# A nanobody against a thermonuclease family protein

A methionine, lying on a helix among charged neighbours, is the most distinctive residue of this site on a thermonuclease family protein from Georhizobium profundi. The binder is a nanobody, numbered sequentially along its chain. All structures and binding outcomes here are computed, not measured.

Target: MITMLMTLPDCTGPNRAERGLTCLVDGDTGWESGRNWRYEGIDAPEISRPECEREKVLGHMATDRLRELMAGGYEIEWLDRSGRYGRELATIRLADGRDAGEVLIADGLAQRWPNEGNIWCGR

Starting nanobody: QVQLVESGGGLVQAGGSLRLSCAASGFTPHGLTSHWYRQAPGKEREWVAAIAGSVSFTHYADSVKGRFTISRDNAKNTVYLQMNSLKPEDTAVYYCNVLVGPSPYGLEDYWGQGTQVTVSS

Here is the predicted structure of the unmutated complex.
């Protein structure tokens, strides 16, 4: 018997709400059944507009790590308020009870928010 | 405090294999990311591979994916880079890099001195 592991794809294309997508944008942003979430209380390295190559690499690592964590089973915990840019604030509870954001921080792949700014490129 | 020493470099023919080691000494960082970078003569340093967290989560540059494997032995405070199917284009000084943090004081960044890998055709 082949057991299929379901992992979230990267988000692509427009009209994600209408398309009902479930996908990842980066280490602190994604979509769940057409709802755009922003992870509350963490800040992942930037992928699209990084300040340096290290930040870009770490951003991709954070996204891939989050994808791996969520592949084991997860639940989106909606906070019922919007953050910057109108995205819904949320946290992600893993099947084993861990908070995915705390795992990313412990792995060195995210900072707590609020913070003193970009640390990924050195001082 | 943390010092990183790479070893395992050398001269090898194309198609061959080498295993690089990066041994940490002094204060030991745990639960953080370790990276391999390389720099060929006349080129900018490029990222090769990373391992994060206390688990074996790994990430690779496209140019080495499928040929290189990064791993970690926490008991020995050592990160490895197994390099298989080596090509002349892999010739470079290989550096290990360990990131500690983030903390209220920022992200600490440690580098080794490098180990030369030369792949002849």
């Amino acid at each position: 018997m082949i057991t299929m592991l379901m992992t979230l794809p990267d988000c692509t294309g427009p009209n994600r709400a209408e398309r009902g997508l479930t996908c990842l944008v980066d280490g602190d942003t994604g979509w769940e059944s057409g709802r755009n979430w922003r992870y509350e209380g963490i800040d992942a390295p930037e992928i699209s507009r990084p300040e340096c190559e290290r930040e870009k690499v770490l951003g991709h690592m954070a996204t891939d790590r989050l994808r791996e964590l969520m592949a084991g089973g997860y639940e989106i915990e909606w906070l019922d308020r919007s953050g910057r840019y109108g995205r819904e604030l949320a946290t992600i509870r893993l099947a084993d009870g861990r908070d995915a954001g705390e795992v990313l921080i412990a792995d060195g792949l995210a900072q707590r928010w609020p913070n003193e700014g970009n640390i990924w490129c050195g001082r | 405090q943390v010092q990183l020493v790479e070893s395992g470099g050398g001269l090898v023919q194309a198609g061959g294999s080498l295993r690089l080691s990066c041994a940490a000494s002094g204060f030991t960082p745990h639960g953080l990311t370790s990276h391999w970078y390389r720099q060929a003569p006349g080129k900018e340093r490029e990222w090769v591979a990373a391992i994060a967290g206390s688990v074996s989560f790994t990430h690779y540059a496209d140019s080495v994916k499928g040929r290189f494997t990064i791993s970690r032995d926490n008991a020995k405070n050592t990160v490895y880079l197994q390099m298989n199917s080596l090509k002349p284009e892999d010739t470079a000084v290989y550096y290990c890099n360990v990131l500690v943090g983030p903390s209220p004081y920022g992200l600490e960044d440690y580098w080794g001195q490098g180990t030369q890998v030369t792949v002849s055709s």

That methionine, Met61, shares its helix with Arg54, Leu58, Asp64 and Arg65. The rest of the site is a helix ending at Asp107 and the loop that follows. Initially the binder's CDR2 covers Met61, while CDR3 spans from Arg54 to the loop's Ile119 and Trp120.

## Arg54 and the neighbouring loop

The first step is P102T/D109S, and predicted binding strength seems level with the starting design. Binder residue 102 gives up its packing on the target's Gly108, Gln111 and Ile119, and the salt bridge to target Arg54 becomes a hydrogen bond from serine. The pose shifts and binder Tyr105 finds target Asn115, which may compensate. The starting design stays.

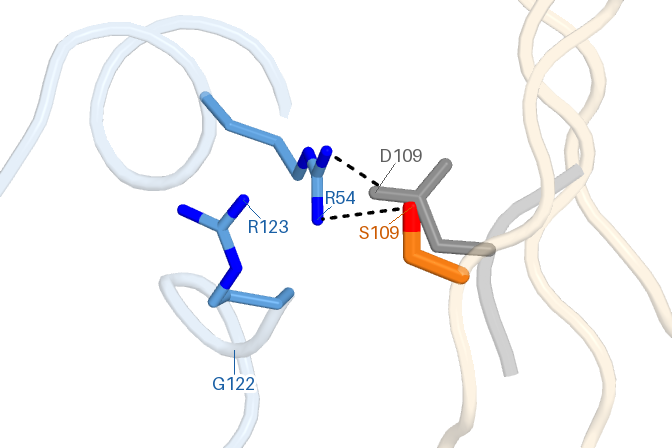
D109S near target Arg54, with the old side chain gray, the new one orange and target residues blue. These views use one predicted model apiece and draw its polar contacts as dashes; a bond that most other predictions lack is treated as absent in the text.

If T33V/G101I is introduced, binding is predicted to improve. Both positions only grazed the target before. Now Val33 in CDR1 packs on the target's Leu58 and Gly108, and Ile101 in CDR3 reaches its Ile119. Binder Asn97 also gains a hydrogen bond to Arg54, though Leu99 leaves Leu58. Matching nonpolar side chains to nonpolar surface probably helps, and both mutations are kept.

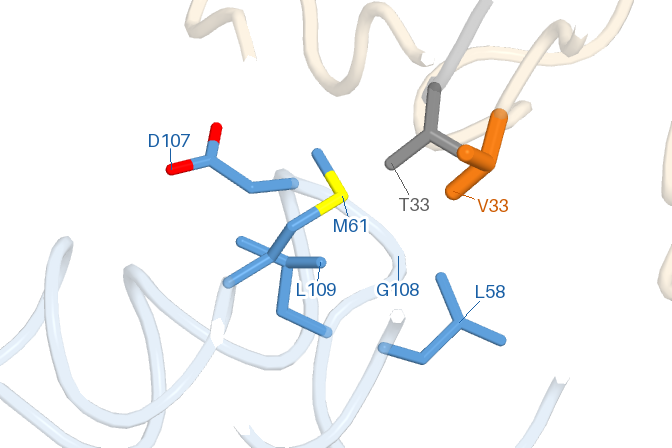
T33V beside target Leu58 and Gly108.

## CDR2 and the Met61 helix

The F57Y/Y105F variant is expected to associate less readily than the best design so far. Binder Tyr57 hydrogen-bonds to the target's Arg65 backbone and touches Leu109, but abandons Met61 and Asp64, which phenylalanine covered. Asn97 loses its bond to Arg54 too. Binder residue 105 has no steady contact either way, so uncovering Met61 is a plausible cost. The pair is dropped.

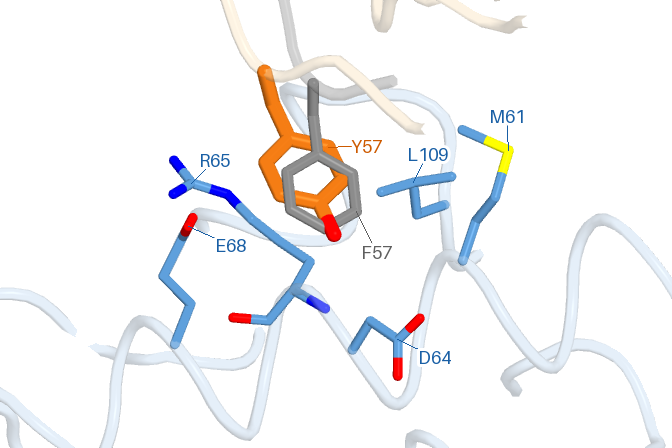
F57Y with target Met61, Asp64, Arg65 and Glu68.

Under S54D/F57H/I101Q, the modelled interface becomes far weaker. No reliable pose emerges, so only the old contacts guide us. Polar side chains replace those packing on the target's Met61 and Ile119, and the new aspartate would sit near target Asp107, where like charges may repel. None is kept.

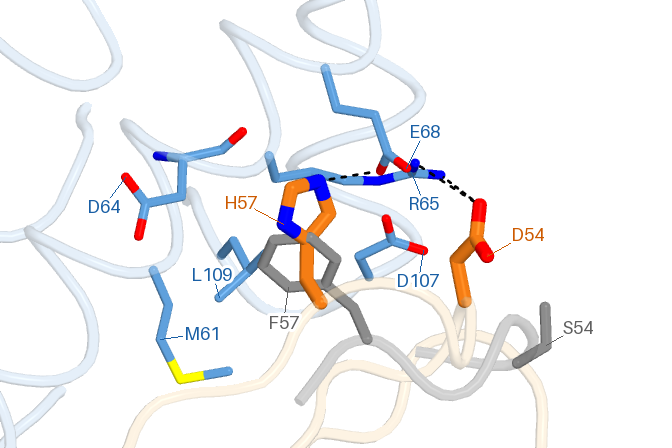
F57H and S54D near target Met61 and Asp107.

Predicted affinity following G53I/N97R turns out far lower, again without a trustworthy pose. Binder Gly53 lay just against target Asp107, perhaps with no room for a side chain, and arginine at 97 would put a positive charge beside the target's Arg54, its former hydrogen-bond partner. Both are discarded.

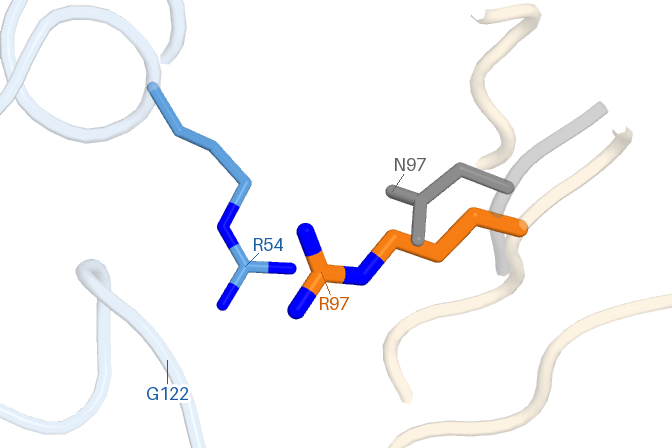
N97R near target Arg54.

For H35Y/G53K/Y105K, predicted binding seems weaker than for the best design so far, and the variant is set aside. Binder His35 packed on the target's Arg54 and Leu58, while Tyr105 had no steady partner. The new complex cannot be placed with confidence, so I cannot separate these mutations, though Gly53 is again replaced.

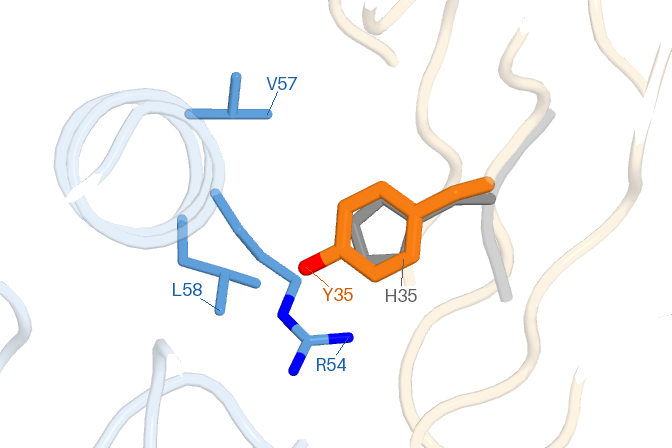
H35Y with target Arg54, Val57 and Leu58.

With G31P/G53R/Y105T, binding is expected to weaken, and this set is dropped too. The pose is uncertain, and neither Gly31 nor Tyr105 of the binder had a steady contact to lose. Arginine at 53 might seem suited to target Asp107, but replacing glycines may strain the binder's loops.

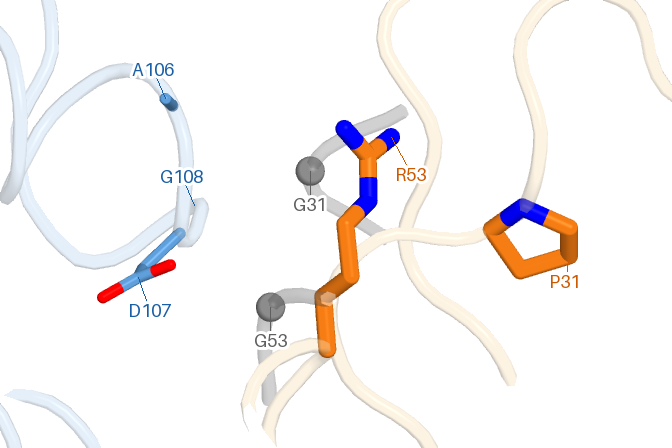
G53R and G31P near target Ala106, Asp107 and Gly108.

The G53M/F57W/D109G variant is predicted to associate far less readily, with no dependable pose. It fills position 53, enlarges the ring over target Met61 and removes the salt bridge to Arg54. Any of these could hurt, and none is carried forward.

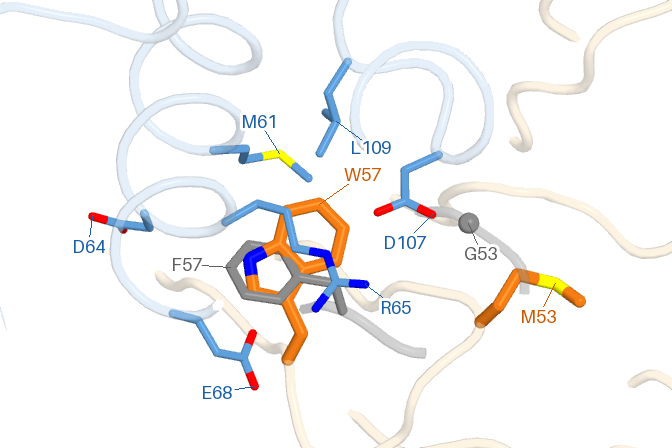
F57W and G53M near target Met61, Arg65 and Asp107.

Under F57I/P104G, the computed interface becomes stronger. Binder Ile57 keeps the target's Met61, Asp64 and Arg65 and lets go of Glu68, so an aromatic ring appears dispensable. In CDR3, Pro104 had no steady contact, whereas Gly104 forms a backbone-to-backbone hydrogen bond with target Arg112. Glycine has the amide hydrogen and flexibility that proline lacks, which may allow this pairing.

Elsewhere the binder's Tyr105 settles on Arg112, Val33 gains Met61 and Leu99 regains Leu58, while Asn97 loses Arg54. This becomes the best design so far.

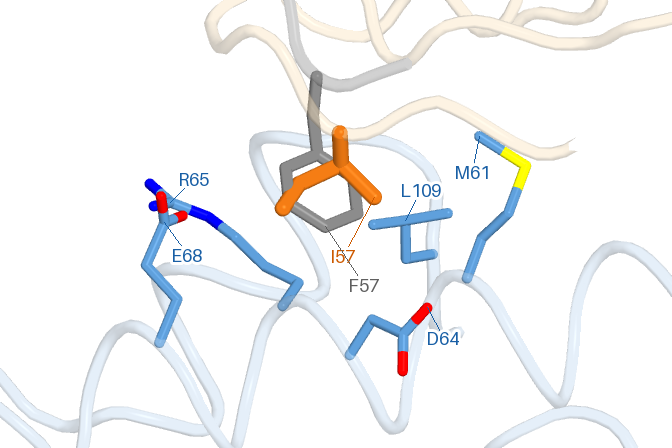
F57I against target Met61, Asp64 and Arg65.

## The flanks at Asp64 and Asp107

Predicted affinity following L32Y/H35Y turns out essentially unchanged. Binder residue 32 only brushes target Asp107 as either leucine or tyrosine. Tyr35 packs on the target's Arg54 and Leu58, where histidine by now scarcely reaches Leu58, yet the added contact brings no evident benefit. The pair is not adopted.

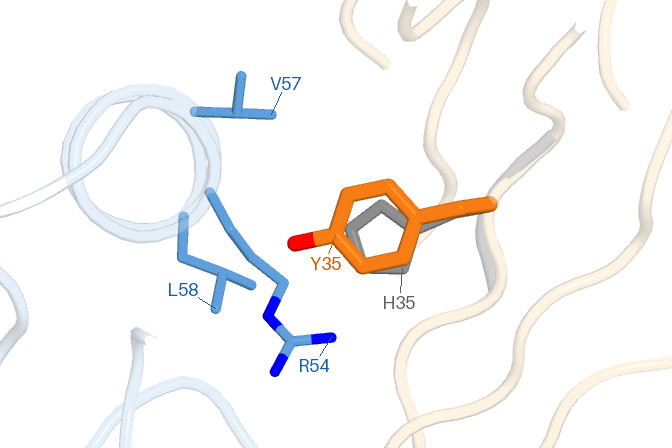
H35Y beside target Arg54 and Leu58.

Binding of the L32Y/H59K/L107A variant is predicted to be stronger than for the best design so far. Binder Lys59 gives up histidine's contact with target His60, stays on Met61 and forms a salt bridge with Asp64. Lysine suits this spot, offering a hydrocarbon stem to the methionine and a charged tip to the acid. Binder Ala107 keeps target Ile119 but releases Trp120.

The binder's His35 and Asn97 regain Arg54 and framework Trp47 reaches Glu53, while Val33 leaves Gly108 and Leu99 leaves Leu58. Tyr32 remains marginal, so the salt bridge is my preferred explanation, though it is not isolated. All three mutations are kept.

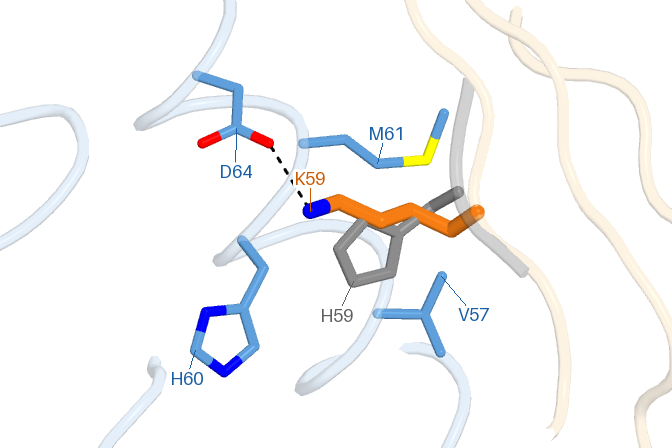
H59K with target His60, Met61 and Asp64.

If Y32F/A52L is introduced, binding is expected to improve. Binder Phe32 packs on the target's Asp107 and Gly108, where tyrosine hardly made contact. Ala52 only skimmed Met61, but leucine extends to the target's Arg65, Asp107 and Leu109, as binder Val33 leaves Leu109. The pair seems to fill the space between the two helices, and it is carried forward.

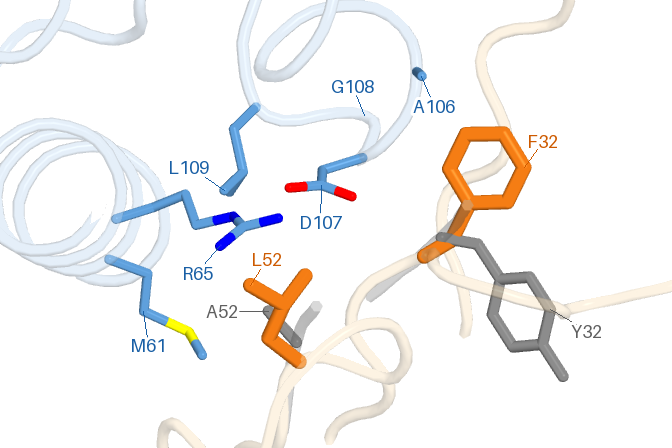
A52L and Y32F with target Arg65, Asp107, Gly108 and Leu109.

## CDR3 along Arg112 and Ile119

The V33T/I101Y variant is predicted to associate less readily than the best design so far. Binder Tyr101 adds the target's Ala110 and Gln111, including a hydrogen bond to the Ala110 backbone, but loses Trp120. Thr33 no longer packs on Met61, and Phe32 comes off Asp107 and Gly108, although Ile57 picks up Met61. The lost packing apparently outweighs the additions, and the pair is dropped.

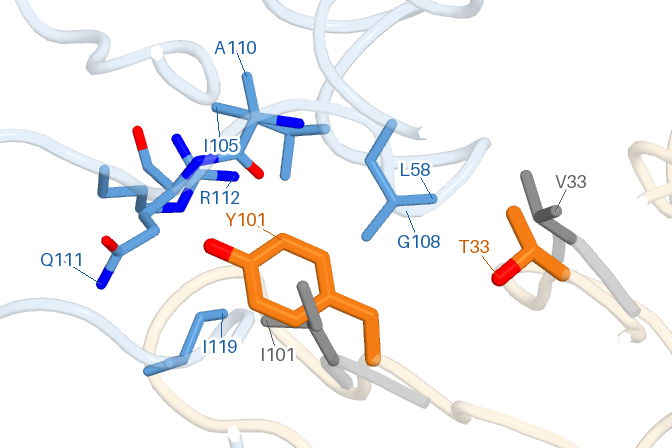
I101Y and V33T with target Leu58, Ala110, Gln111 and Ile119.

Under I51F/G104N/G106F, the modelled interface becomes weaker. Binder Asn104 only grazes target Arg112, without glycine's backbone hydrogen bond. Neither new phenylalanine gains anything: 51 stays at the fringe of Met61 and 106 has no steady partner. Binder residues 32, 52 and 57 also shed contacts, suggesting a general loosening. None is kept.

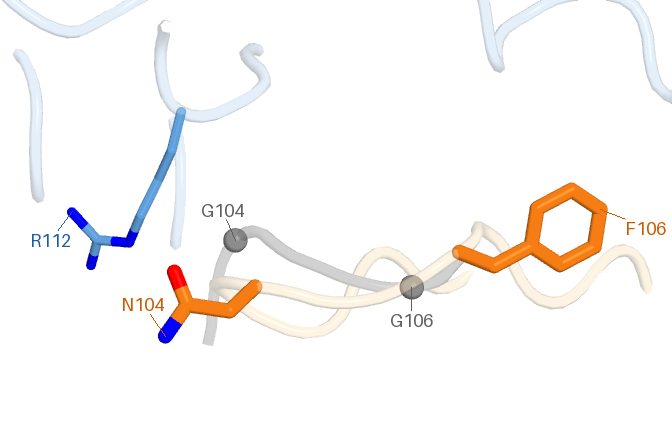
G104N and G106F near target Arg112, with the old binder laid onto the new pose.

Predicted affinity following I51D/A107I turns out far lower, and both are discarded. The mutated residues' contacts do not explain this, since binder 51 still skims Met61 and 107 still packs on Ile119. Elsewhere, the binder's Phe32 and Asn97 lose their partners while Leu99 regains Leu58. Position 51 usually faces a nanobody's core, so a buried charge may disturb CDR2.

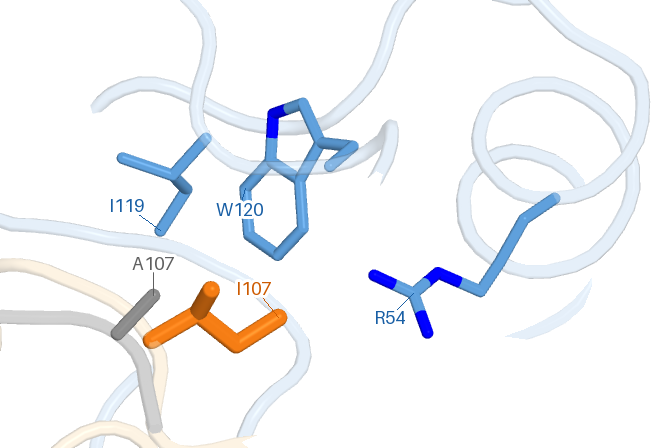
A107I with target Ile119 and Trp120.

## The surface around Met61

For A50W/G104L, predicted binding seems far weaker than for the best design so far, with no credible pose. Binder Ala50 already packs on target Met61, so tryptophan probably cannot fit, and leucine replaces the glycine that pairs with Arg112. The design stays as it was.

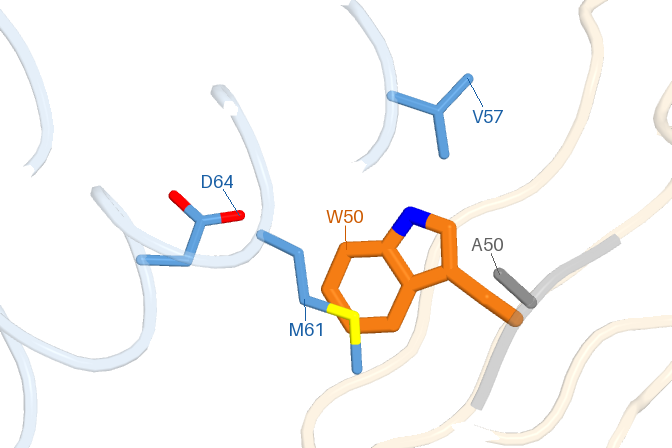
A50W near target Val57, Met61 and Asp64.

If F32N/H35D/L52N is introduced, binding is expected to weaken greatly. Both asparagines barely reach the surface around target Asp107 that phenylalanine and leucine covered. Binder Asp35 loses the target's Arg54 and Leu58, with no salt bridge in return. Contacts rearrange elsewhere, including a new hydrogen bond from binder Ser56 to target Glu68, but these evidently cannot replace the packing. The set is dropped.

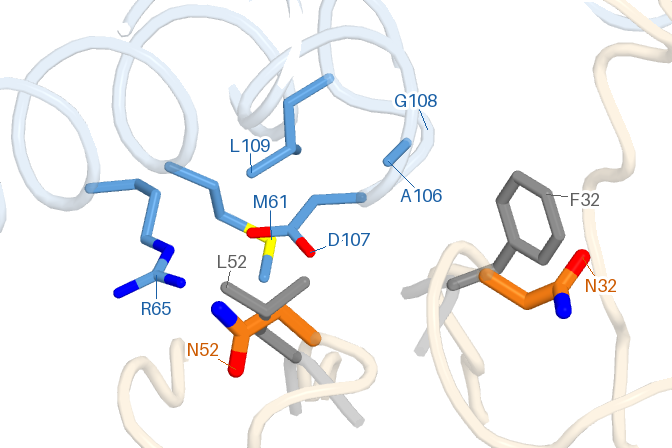
L52N and F32N with target Arg65, Asp107 and Leu109.

## What this target wants

The best design overall comes from the Y32F/A52L step and carries L32F/T33V/A52L/F57I/H59K/G101I/P104G/L107A relative to the start. Its predicted binding is far better, and its modelled interface is confident.

Final nanobody: QVQLVESGGGLVQAGGSLRLSCAASGFTPHGFVSHWYRQAPGKEREWVAAILGSVSITKYADSVKGRFTISRDNAKNTVYLQMNSLKPEDTAVYYCNVLVIPSGYGAEDYWGQGTQVTVSS

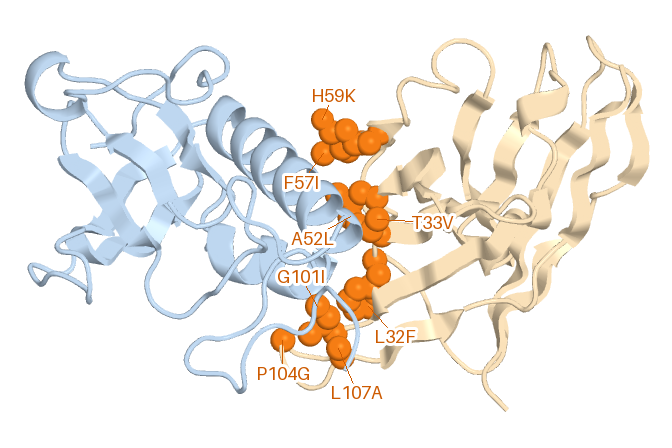
The final complex, with the target pale blue, the binder pale orange and side chains that differ from the start as orange spheres.

The predictions favor compact nonpolar side chains along the target's long helix: binder Val33 on Leu58 and Met61, Ala50 on Met61, and Ile57 beside Asp64 and Arg65. They favor larger hydrophobic ones, Phe32 and Leu52, around target Asp107, and Ile101 against Ile119 and Trp120.

Polar contacts frame that packing. Binder Lys59 pairs with target Asp64, Ser54 with Asp107, and Asn97 and Asp109 with Arg54, although a variant with serine at 109 holds level. Gly104 lets CDR3 bond to the Arg112 backbone.

The predictions argue against replacing the binder's Gly53 or Gly104, adding bulk at 50, putting a charge at 51, or placing polar residues at 32, 52 and 57. Because mutations always come in groups here, each of these preferences is an inference.